Side-chain recognition between a nanobody and PTS sugar transporter subunit IIB

The starting design was a nanobody modelled against a mostly helical face of subunit IIB of a PTS sugar transporter from Bacillota. All structures and changes in binding described here are computed estimates that no experiment has checked. Residues are numbered sequentially along each chain, without an antibody numbering scheme.

Target sequence: MKPTILVCCASSVATSTIVAGKVREILDDQGFDVEVIQSSFAEMNSKIEMRHPCLIMVTGAVSTPEDIPALVATPFLTGIGKEAIIEKMCEIVGQAVAGK

Starting nanobody: QVQLVETGGGLVQPGGSLKLSCAASGSGYFFSRMGWYRQAPGKQRELVATMGKYGKTESEDSVKGRFTISRDNAKNTVYLQMNSLKPEDTAVYYCNARVYSDGFEDYWGQGTQVTVSS

Structure prediction before any mutation:
């Protein structure tokens, strides 16, 4: 089963789609064989239980499990600090792909 | 802006070796892939080798086993060790950096001439 990244944004479907799209294109460019899924805050815990993501990308204030890495994805929208969040994302995903 | 500075080209006899180097400058960019393309006279620019930030490589079949790409991420520098050079390797070699900013962008060096001739 390939690693899963969960992108969880507030109620805005447009924001979630933008972030997930950017995450997919960067991870695909690096050759990581992964799945990127989207979730609302309301569905987040159910999707975590069902899919066991290796990384949760969030925009907004939401509680996530402490045993799963979580990154604030707001830089993908603002552009501020984007390179650092991309590096952290790729580091986490790369470790998950290598350890699967 | 990203700027690429290439070194290491030149004239060499068949069977010889060269090492190309390309240093990228610029802050605030994610350097996704760095690598080398070449263009021989009358031909289209073609991939030689690229390396992703986390070690994924791609290379043209005709250079596998002869060319080795490597990368120093701390210096944003990519290298191409070229061994067992053949006349058909004669081309202008271009450094490429694929970066992510507001989408993916490609930056190119000025090119360095590699000539393999008796």
């Amino acid at each position: 089963m390939k690693p899963t990244i969960l992108v969880c944004c507030a109620s805005s479907v447009a924001t979630s789609t933008i972030v997930a799209g950017k995450v997919r294109e960067i991870l695909d460019d690096q050759g990581f064989d992964v799945e990127v899924i989207q979730s609302s805050f309301a569905e987040m815990n159910s999707k975590i239980e069902m899919r066991h993501p290796c990384l949760i990308m969030v925009t907004g204030a939401v509680s996530t499990p402490e045993d799963i890495p979580a990154l604030v994805a707001t830089p993908f929208l603002t552009g501020i600090g984007k390179e650092a969040i991309i590096e952290k994302m790729c580091e986490i995903v790369g470790q998950a792909v290598a350890g699967k | 802006q990203v700027q690429l500075v290439e070194t290491g080209g030149g004239l060499v006899q068949p069977g010889g070796s060269l090492k190309l180097s390309c240093a990228a400058s610029g802050s605030g960019y994610f350097f996704s892939r760095m690598g080398w393309y070449r263009q021989a006279p009358g031909k289209q620019r073609e991939l030689v080798a690229t390396m992703g930030k986390y070690g994924k490589t791609e290379s043209e079949d005709s250079v596998k086993g002869r060319f080795t790409i490597s990368r120093d991420n701390a210096k944003n520098t990519v290298y191409l060790q070229m061994n067992s050079l053949k006349p058909e390797d004669t081309a202008v070699y271009y450094c490429n950096a694929r970066v992510y900013s507001d989408g993916f962008e490609d930056y190119w060096g000025q090119g360095t001439q590699v000539t393999v001739s008796s």

The nanobody lay across two target helices, one bearing E25, I26, D29 and Q30 and the other K82, I86, E87 and C90, and reached the loop residues G31 and F32. In CDR1, its F30 rested on target I86 and E87, while S32 hydrogen-bonded to target D29 and Q30. Its R33 and R98 formed salt bridges with target D29. In CDR2, K53 paired with target E87, and Y54 lay against target Q30, F32 and C90. In CDR3, Y100 spanned both helices, with S101 and F104 nearby. Each mutant was made from the best design at the time, the current lead, and compared with it.

The first mutant, F30->V, lowered predicted affinity. The CDR1 phenylalanine had covered target I86 and E87, but with valine the complex could not be modelled reliably. A short, branched side chain probably could not reach as far across the helix. The starting design remained the current lead.

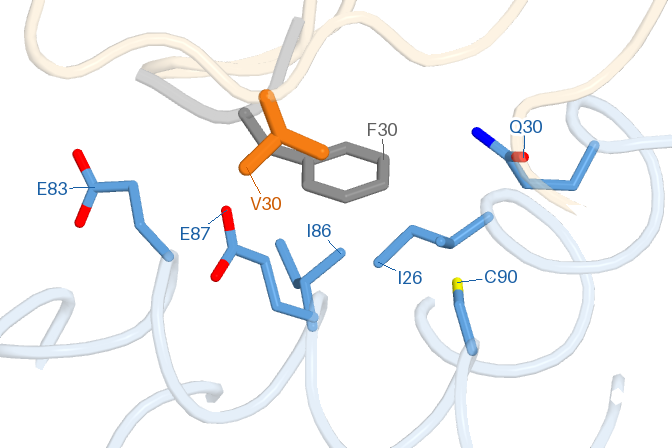
F30->V near target I26, I86 and E87, with the old side chain in gray, the new one in orange and target residues in blue. In every panel, a dashed line is a polar contact in that particular model; some don't hold up in repeat predictions, and the text doesn't count them.

With S101->D in CDR3, predicted affinity rose. The serine had held target K82 through a backbone hydrogen bond, and aspartate kept that bond while adding a salt bridge to the same lysine. Placing a negative charge beside this positive one is the likely source of the gain, although nanobody R33 also traded its salt bridge with target D29 for a hydrogen bond to that residue's backbone. The change was carried forward.

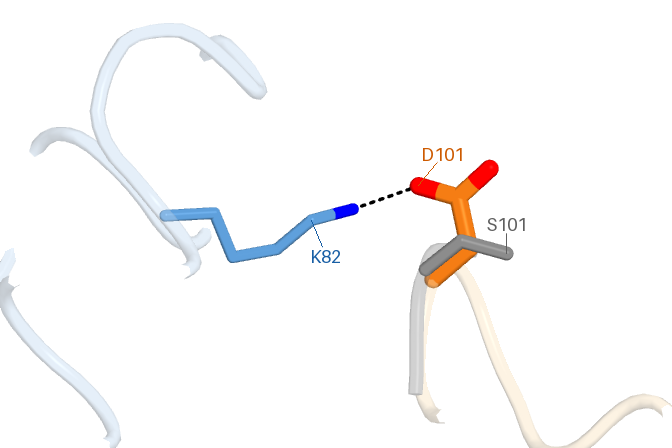
S101->D beside target K82.

F104->L left predicted affinity about where it was. Leucine touched target E25 and D29, as the CDR3 phenylalanine had, and added a backbone hydrogen bond to E25, while small contacts came and went elsewhere. An aromatic ring seemed unnecessary for lying against these acidic side chains. The current lead kept F104.

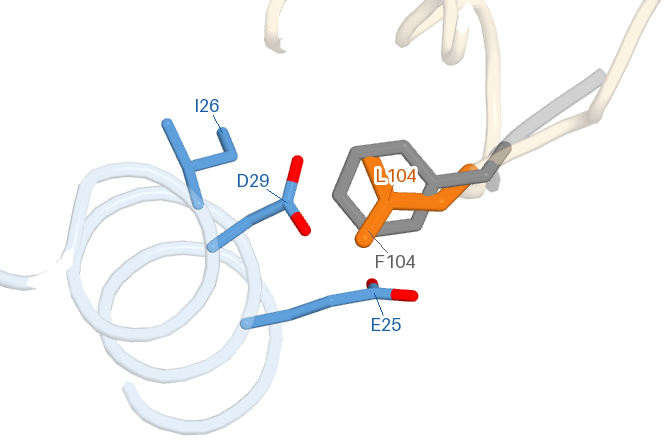
F104->L with target E25, I26 and D29.

The modelled interaction grew stronger with S32->A. This CDR1 change removed a hydrogen bond to target D29 and preserved the backbone bond to target Q30, so the contacts alone do not explain the gain. One possibility is that the hydroxyl did not repay the cost of shedding its water, since a hydrogen bond at an interface replaces bonds to solvent. A32 was retained.

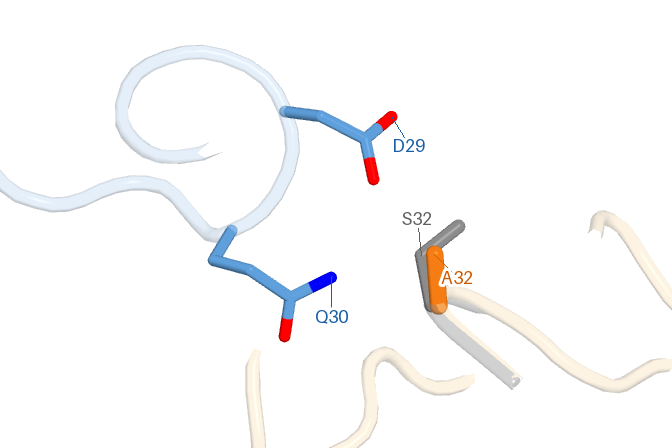
S32->A next to target D29 and Q30.

The CDR2 pair G52->A + Y54->F increased predicted affinity. Glycine had only grazed target Q30, whereas the alanine methyl group settled against it. At position 54, phenylalanine kept the backbone hydrogen bond to Q30 and the contacts with target F32 and C90, gave up side-chain contact with Q30, and reached target E87 and E91. Filling a small gap and removing a hydroxyl near a partly nonpolar patch could both have helped, but this mutant did not separate them. Both changes entered the current lead.

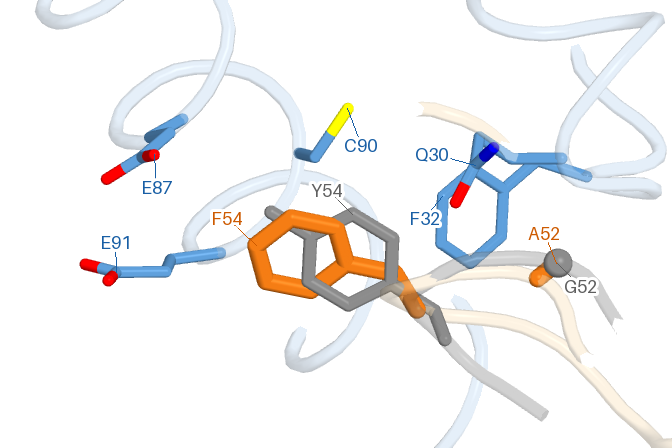
G52->A + Y54->F among target Q30, F32, E87, C90 and E91.

Predicted affinity rose with F30->W + K56->H + Y100->F, which altered all three CDRs. Phenylalanine 30 had touched target Q30, I86 and E87; tryptophan spread across I26, Q30, E83, I86 and C90 and hydrogen-bonded to E87. Its broad ring system, carrying an NH donor, appeared well matched to a nonpolar patch with an acidic rim. Histidine 56 leaned on target Q30 and G31, where lysine had made no lasting contact. Phenylalanine 100 lost the tyrosine's hydrogen bond to target E25, stayed on I26 and I86, and met K22. The gain belonged to the set, and all three changes were kept.

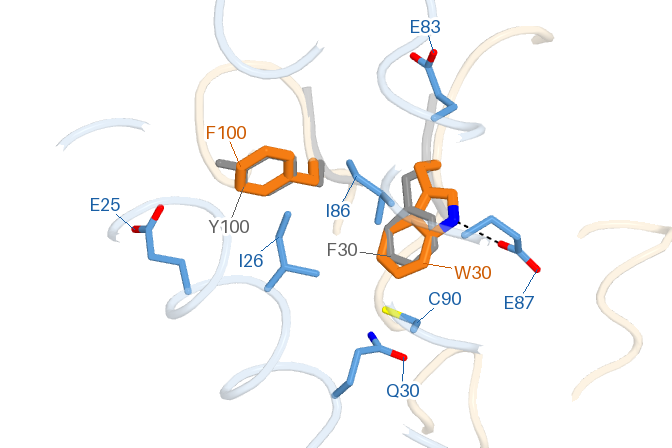
F30->W + Y100->F with target E25, I26, Q30, I86, E87 and C90.

W30->M + A52->T + F100->N made predicted affinity fall sharply. No dependable binding geometry emerged, so new contacts could not be assigned. The mutant replaced both rings that had covered target I26 and I86, one with a flexible chain and the other with a small polar amide, and enlarged the residue beside target Q30. Loss of nonpolar coverage is a plausible cause, though no single change could be blamed. The current lead stood.

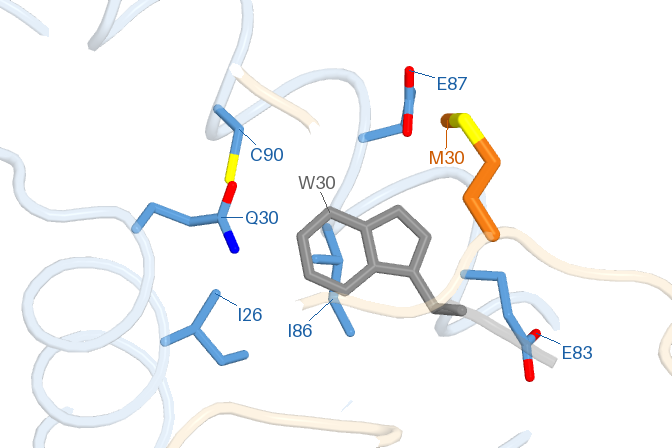
W30->M near target I26, Q30, I86 and E87, with the mutant overlaid on the earlier design's pose.

For R33->Y + R98->Y + D101->N, the modelled interaction became much weaker, and the nanobody's placement was again uncertain. In the current lead, both arginines formed salt bridges with target D29, and the aspartate formed one with target K82. The replacements were all neutral: they could offer hydrogen bonds but no complementary charge. The ion pairs therefore seemed important as a group, and the original residues were kept.

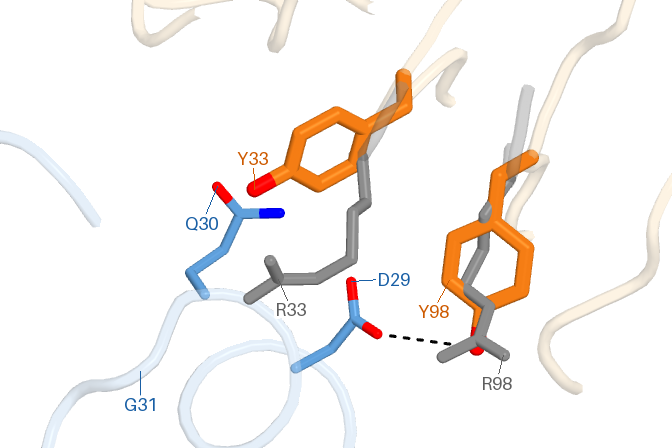
R33->Y + R98->Y around target D29, Q30 and G31.

A large drop in predicted affinity followed A52->T + F100->L. Threonine still touched target Q30, and leucine still met I26 and I86 but did not reach K22. Neighbouring contacts also gave way: nanobody W30 left target I26, H56 left Q30, and F54 lost its backbone bond to Q30. The branched threonine may have crowded CDR2, or leucine may have been a poor substitute for a flat ring. Neither change was adopted.

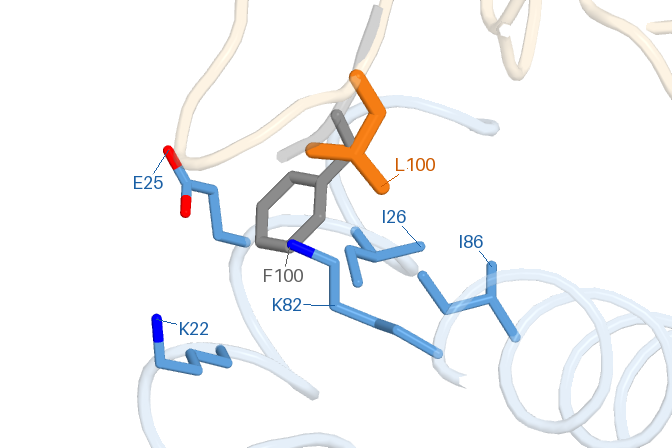
F100->L with target K22, E25, I26, K82 and I86.

The reversion F54->Y decreased predicted affinity. Tyrosine held the backbone bond to target Q30 and stayed against F32 and C90, but lost the phenylalanine's contacts with E87 and E91. Nanobody W30 also lost its hydrogen bond to target E87. Because this change was made alone, it showed a modelled preference for phenylalanine here, perhaps because the hydroxyl shifted the ring away from the helix. F54 stayed.

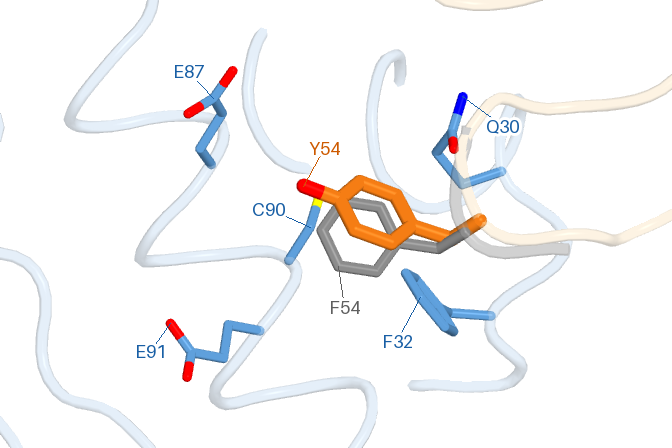
F54->Y among target Q30, F32, E87, C90 and E91.

W30->H weakened the modelled interaction greatly. Of the wide patch that tryptophan had covered, histidine touched only target I86, and the hydrogen bond to E87 disappeared. Nanobody F54 also came away from target E87 and E91. Histidine is aromatic and can donate a hydrogen bond, but it is smaller and more polar, so a broad nonpolar face was probably what this position needed. The current lead kept W30.

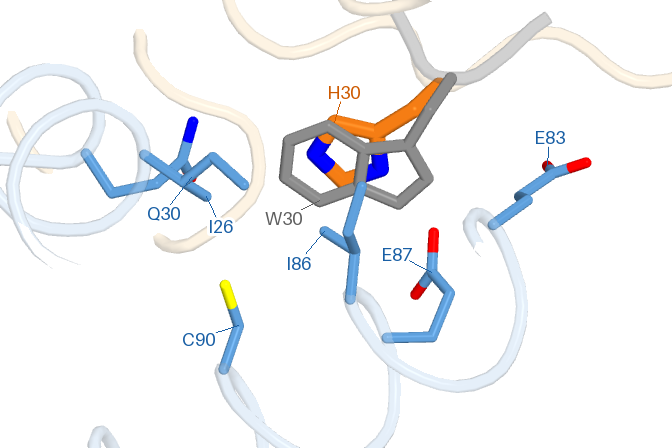
W30->H facing target I26, Q30, E83, I86, E87 and C90.

T57->I made no appreciable difference to predicted affinity. Neither residue at this CDR2 position made a persistent contact with the target, so the added hydrophobic surface apparently had nothing to meet. The change was not taken up.

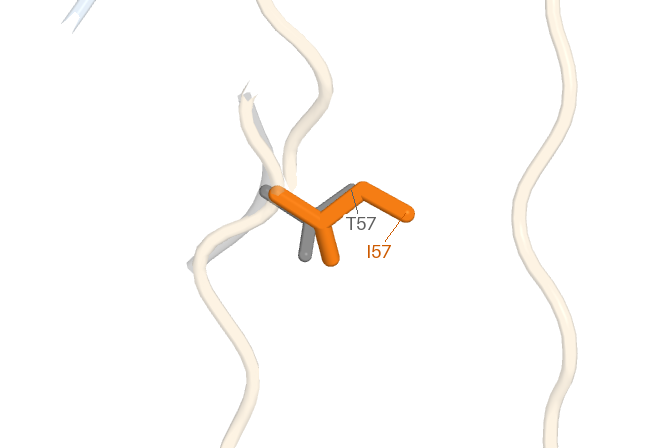
T57->I, with no target residue near enough to be shown.

With W30->Y + A32->S + K53->R, predicted affinity fell steeply. Tyrosine lay along target E83, I86 and E87, without the tryptophan's reach to I26, Q30 and C90 or its hydrogen bond. Serine hydrogen-bonded to target D29 and Q30, while nanobody R33 lost its salt bridge with D29. Arginine 53 preserved the lysine's backbone bond to target Q30 and salt bridge with E87. The narrower ring and restored hydroxyl are plausible causes, in keeping with earlier mutants, but their shares were not resolved. The current lead was unchanged.

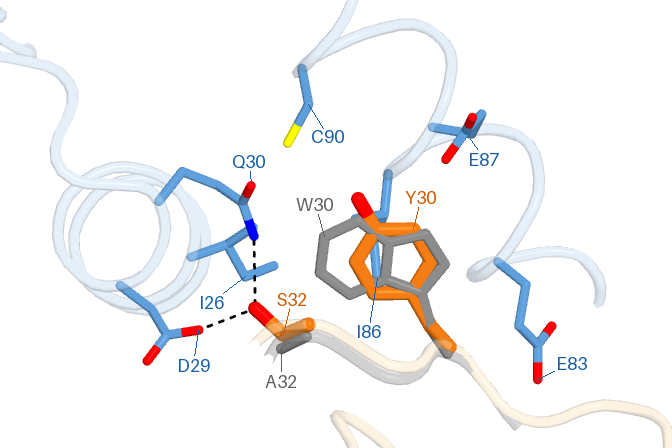
W30->Y + A32->S with target I26, D29, Q30, I86 and E87.

Predicted affinity was essentially unaltered by F31->Y. Although it lay between CDR1 residues that touched the target, position 31 made no steady contact with either ring, which probably left the hydroxyl without influence. The nanobody kept F31.

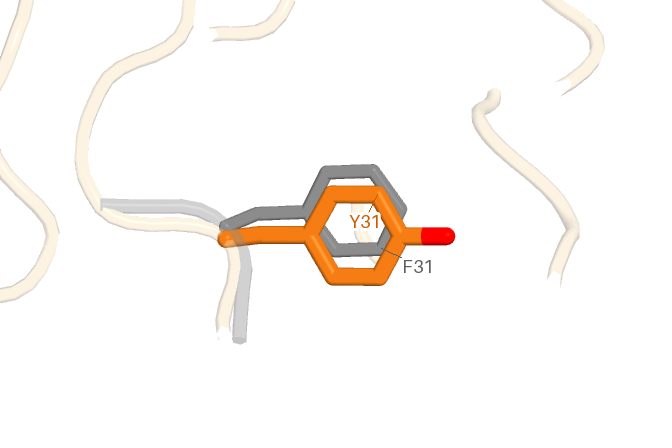
F31->Y, with no target residue close enough to appear.

F54->S + F100->K produced a far weaker modelled interaction. Serine added a hydrogen bond to the backbone of target Q30 and still touched F32, but no longer reached E87, C90 or E91. Lysine gained a salt bridge with target E25 and remained on I26, while losing K22 and I86. The new polar bonds apparently could not make up for the surface that the two rings had covered. Both phenylalanines were retained.

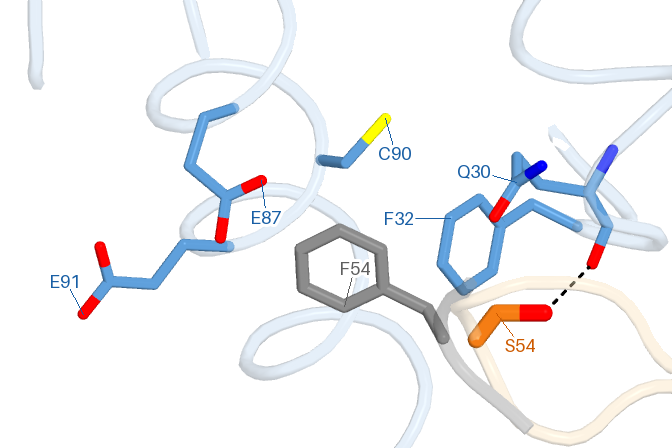
F54->S near target Q30, F32, E87, C90 and E91.

A32->H reduced predicted affinity. Histidine kept the backbone bond to target Q30 and added contacts with I26 and I86. However, nanobody W30 lost its contact with target I26, K53 lost its salt bridge with E87, and F54 also left E87. The larger side chain seemed to gain its contacts by displacing its neighbours, and A32 was kept.

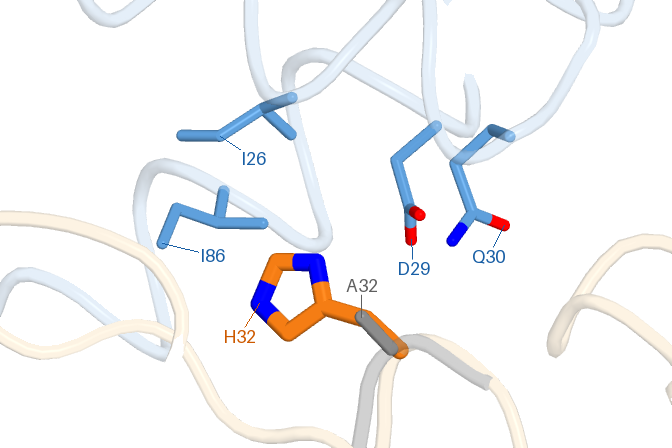
A32->H among target I26, D29, Q30 and I86.

The best design overall thus carried F30->W + S32->A + G52->A + Y54->F + K56->H + Y100->F + S101->D. Its predicted affinity was far higher than that of the starting design, and its interface was modelled with moderate confidence.

Final nanobody: QVQLVETGGGLVQPGGSLKLSCAASGSGYWFARMGWYRQAPGKQRELVATMAKFGHTESEDSVKGRFTISRDNAKNTVYLQMNSLKPEDTAVYYCNARVFDDGFEDYWGQGTQVTVSS

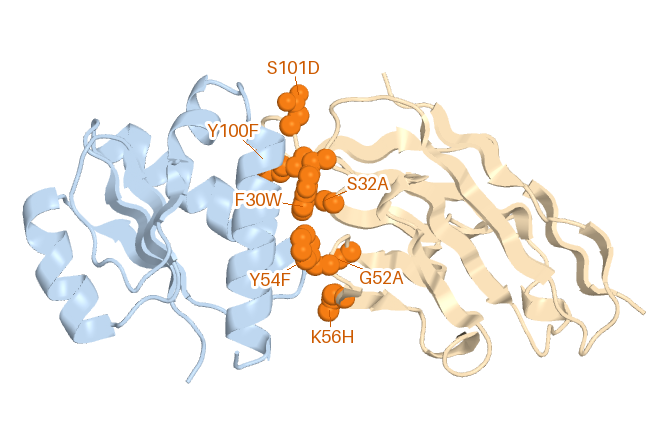
The whole final complex, with the target in pale blue, the nanobody in pale orange and the side chains that differ from the start as orange spheres.

For this target, the predictions favored broad, largely nonpolar rings over the two helices. Tryptophan at binder position 30 covered target I26, I86 and C90 and hydrogen-bonded to E87, and phenylalanine at 54 lay against target F32 and C90. Phenylalanine at 100 spanned target I26 and I86, though it was only tested alongside other changes. Near target Q30, the models preferred a small nonpolar residue at binder position 32 and accommodated alanine at 52 and histidine at 56, with the backbones of 32, 53 and 54 supplying hydrogen bonds.

Around this core, the predictions favored complementary charges: binder R33 and R98 against target D29, K53 against E87, and D101 against K82, with the unaltered D102 pairing with target K22. The substitutions tried at binder positions 31, 57 and 104 made little difference. The models argued against shrinking the central rings, adding a hydroxyl at 32 or 54, crowding position 32, or neutralizing the charged residues together. An extra polar bond was a poor trade when it came with the loss of nonpolar coverage.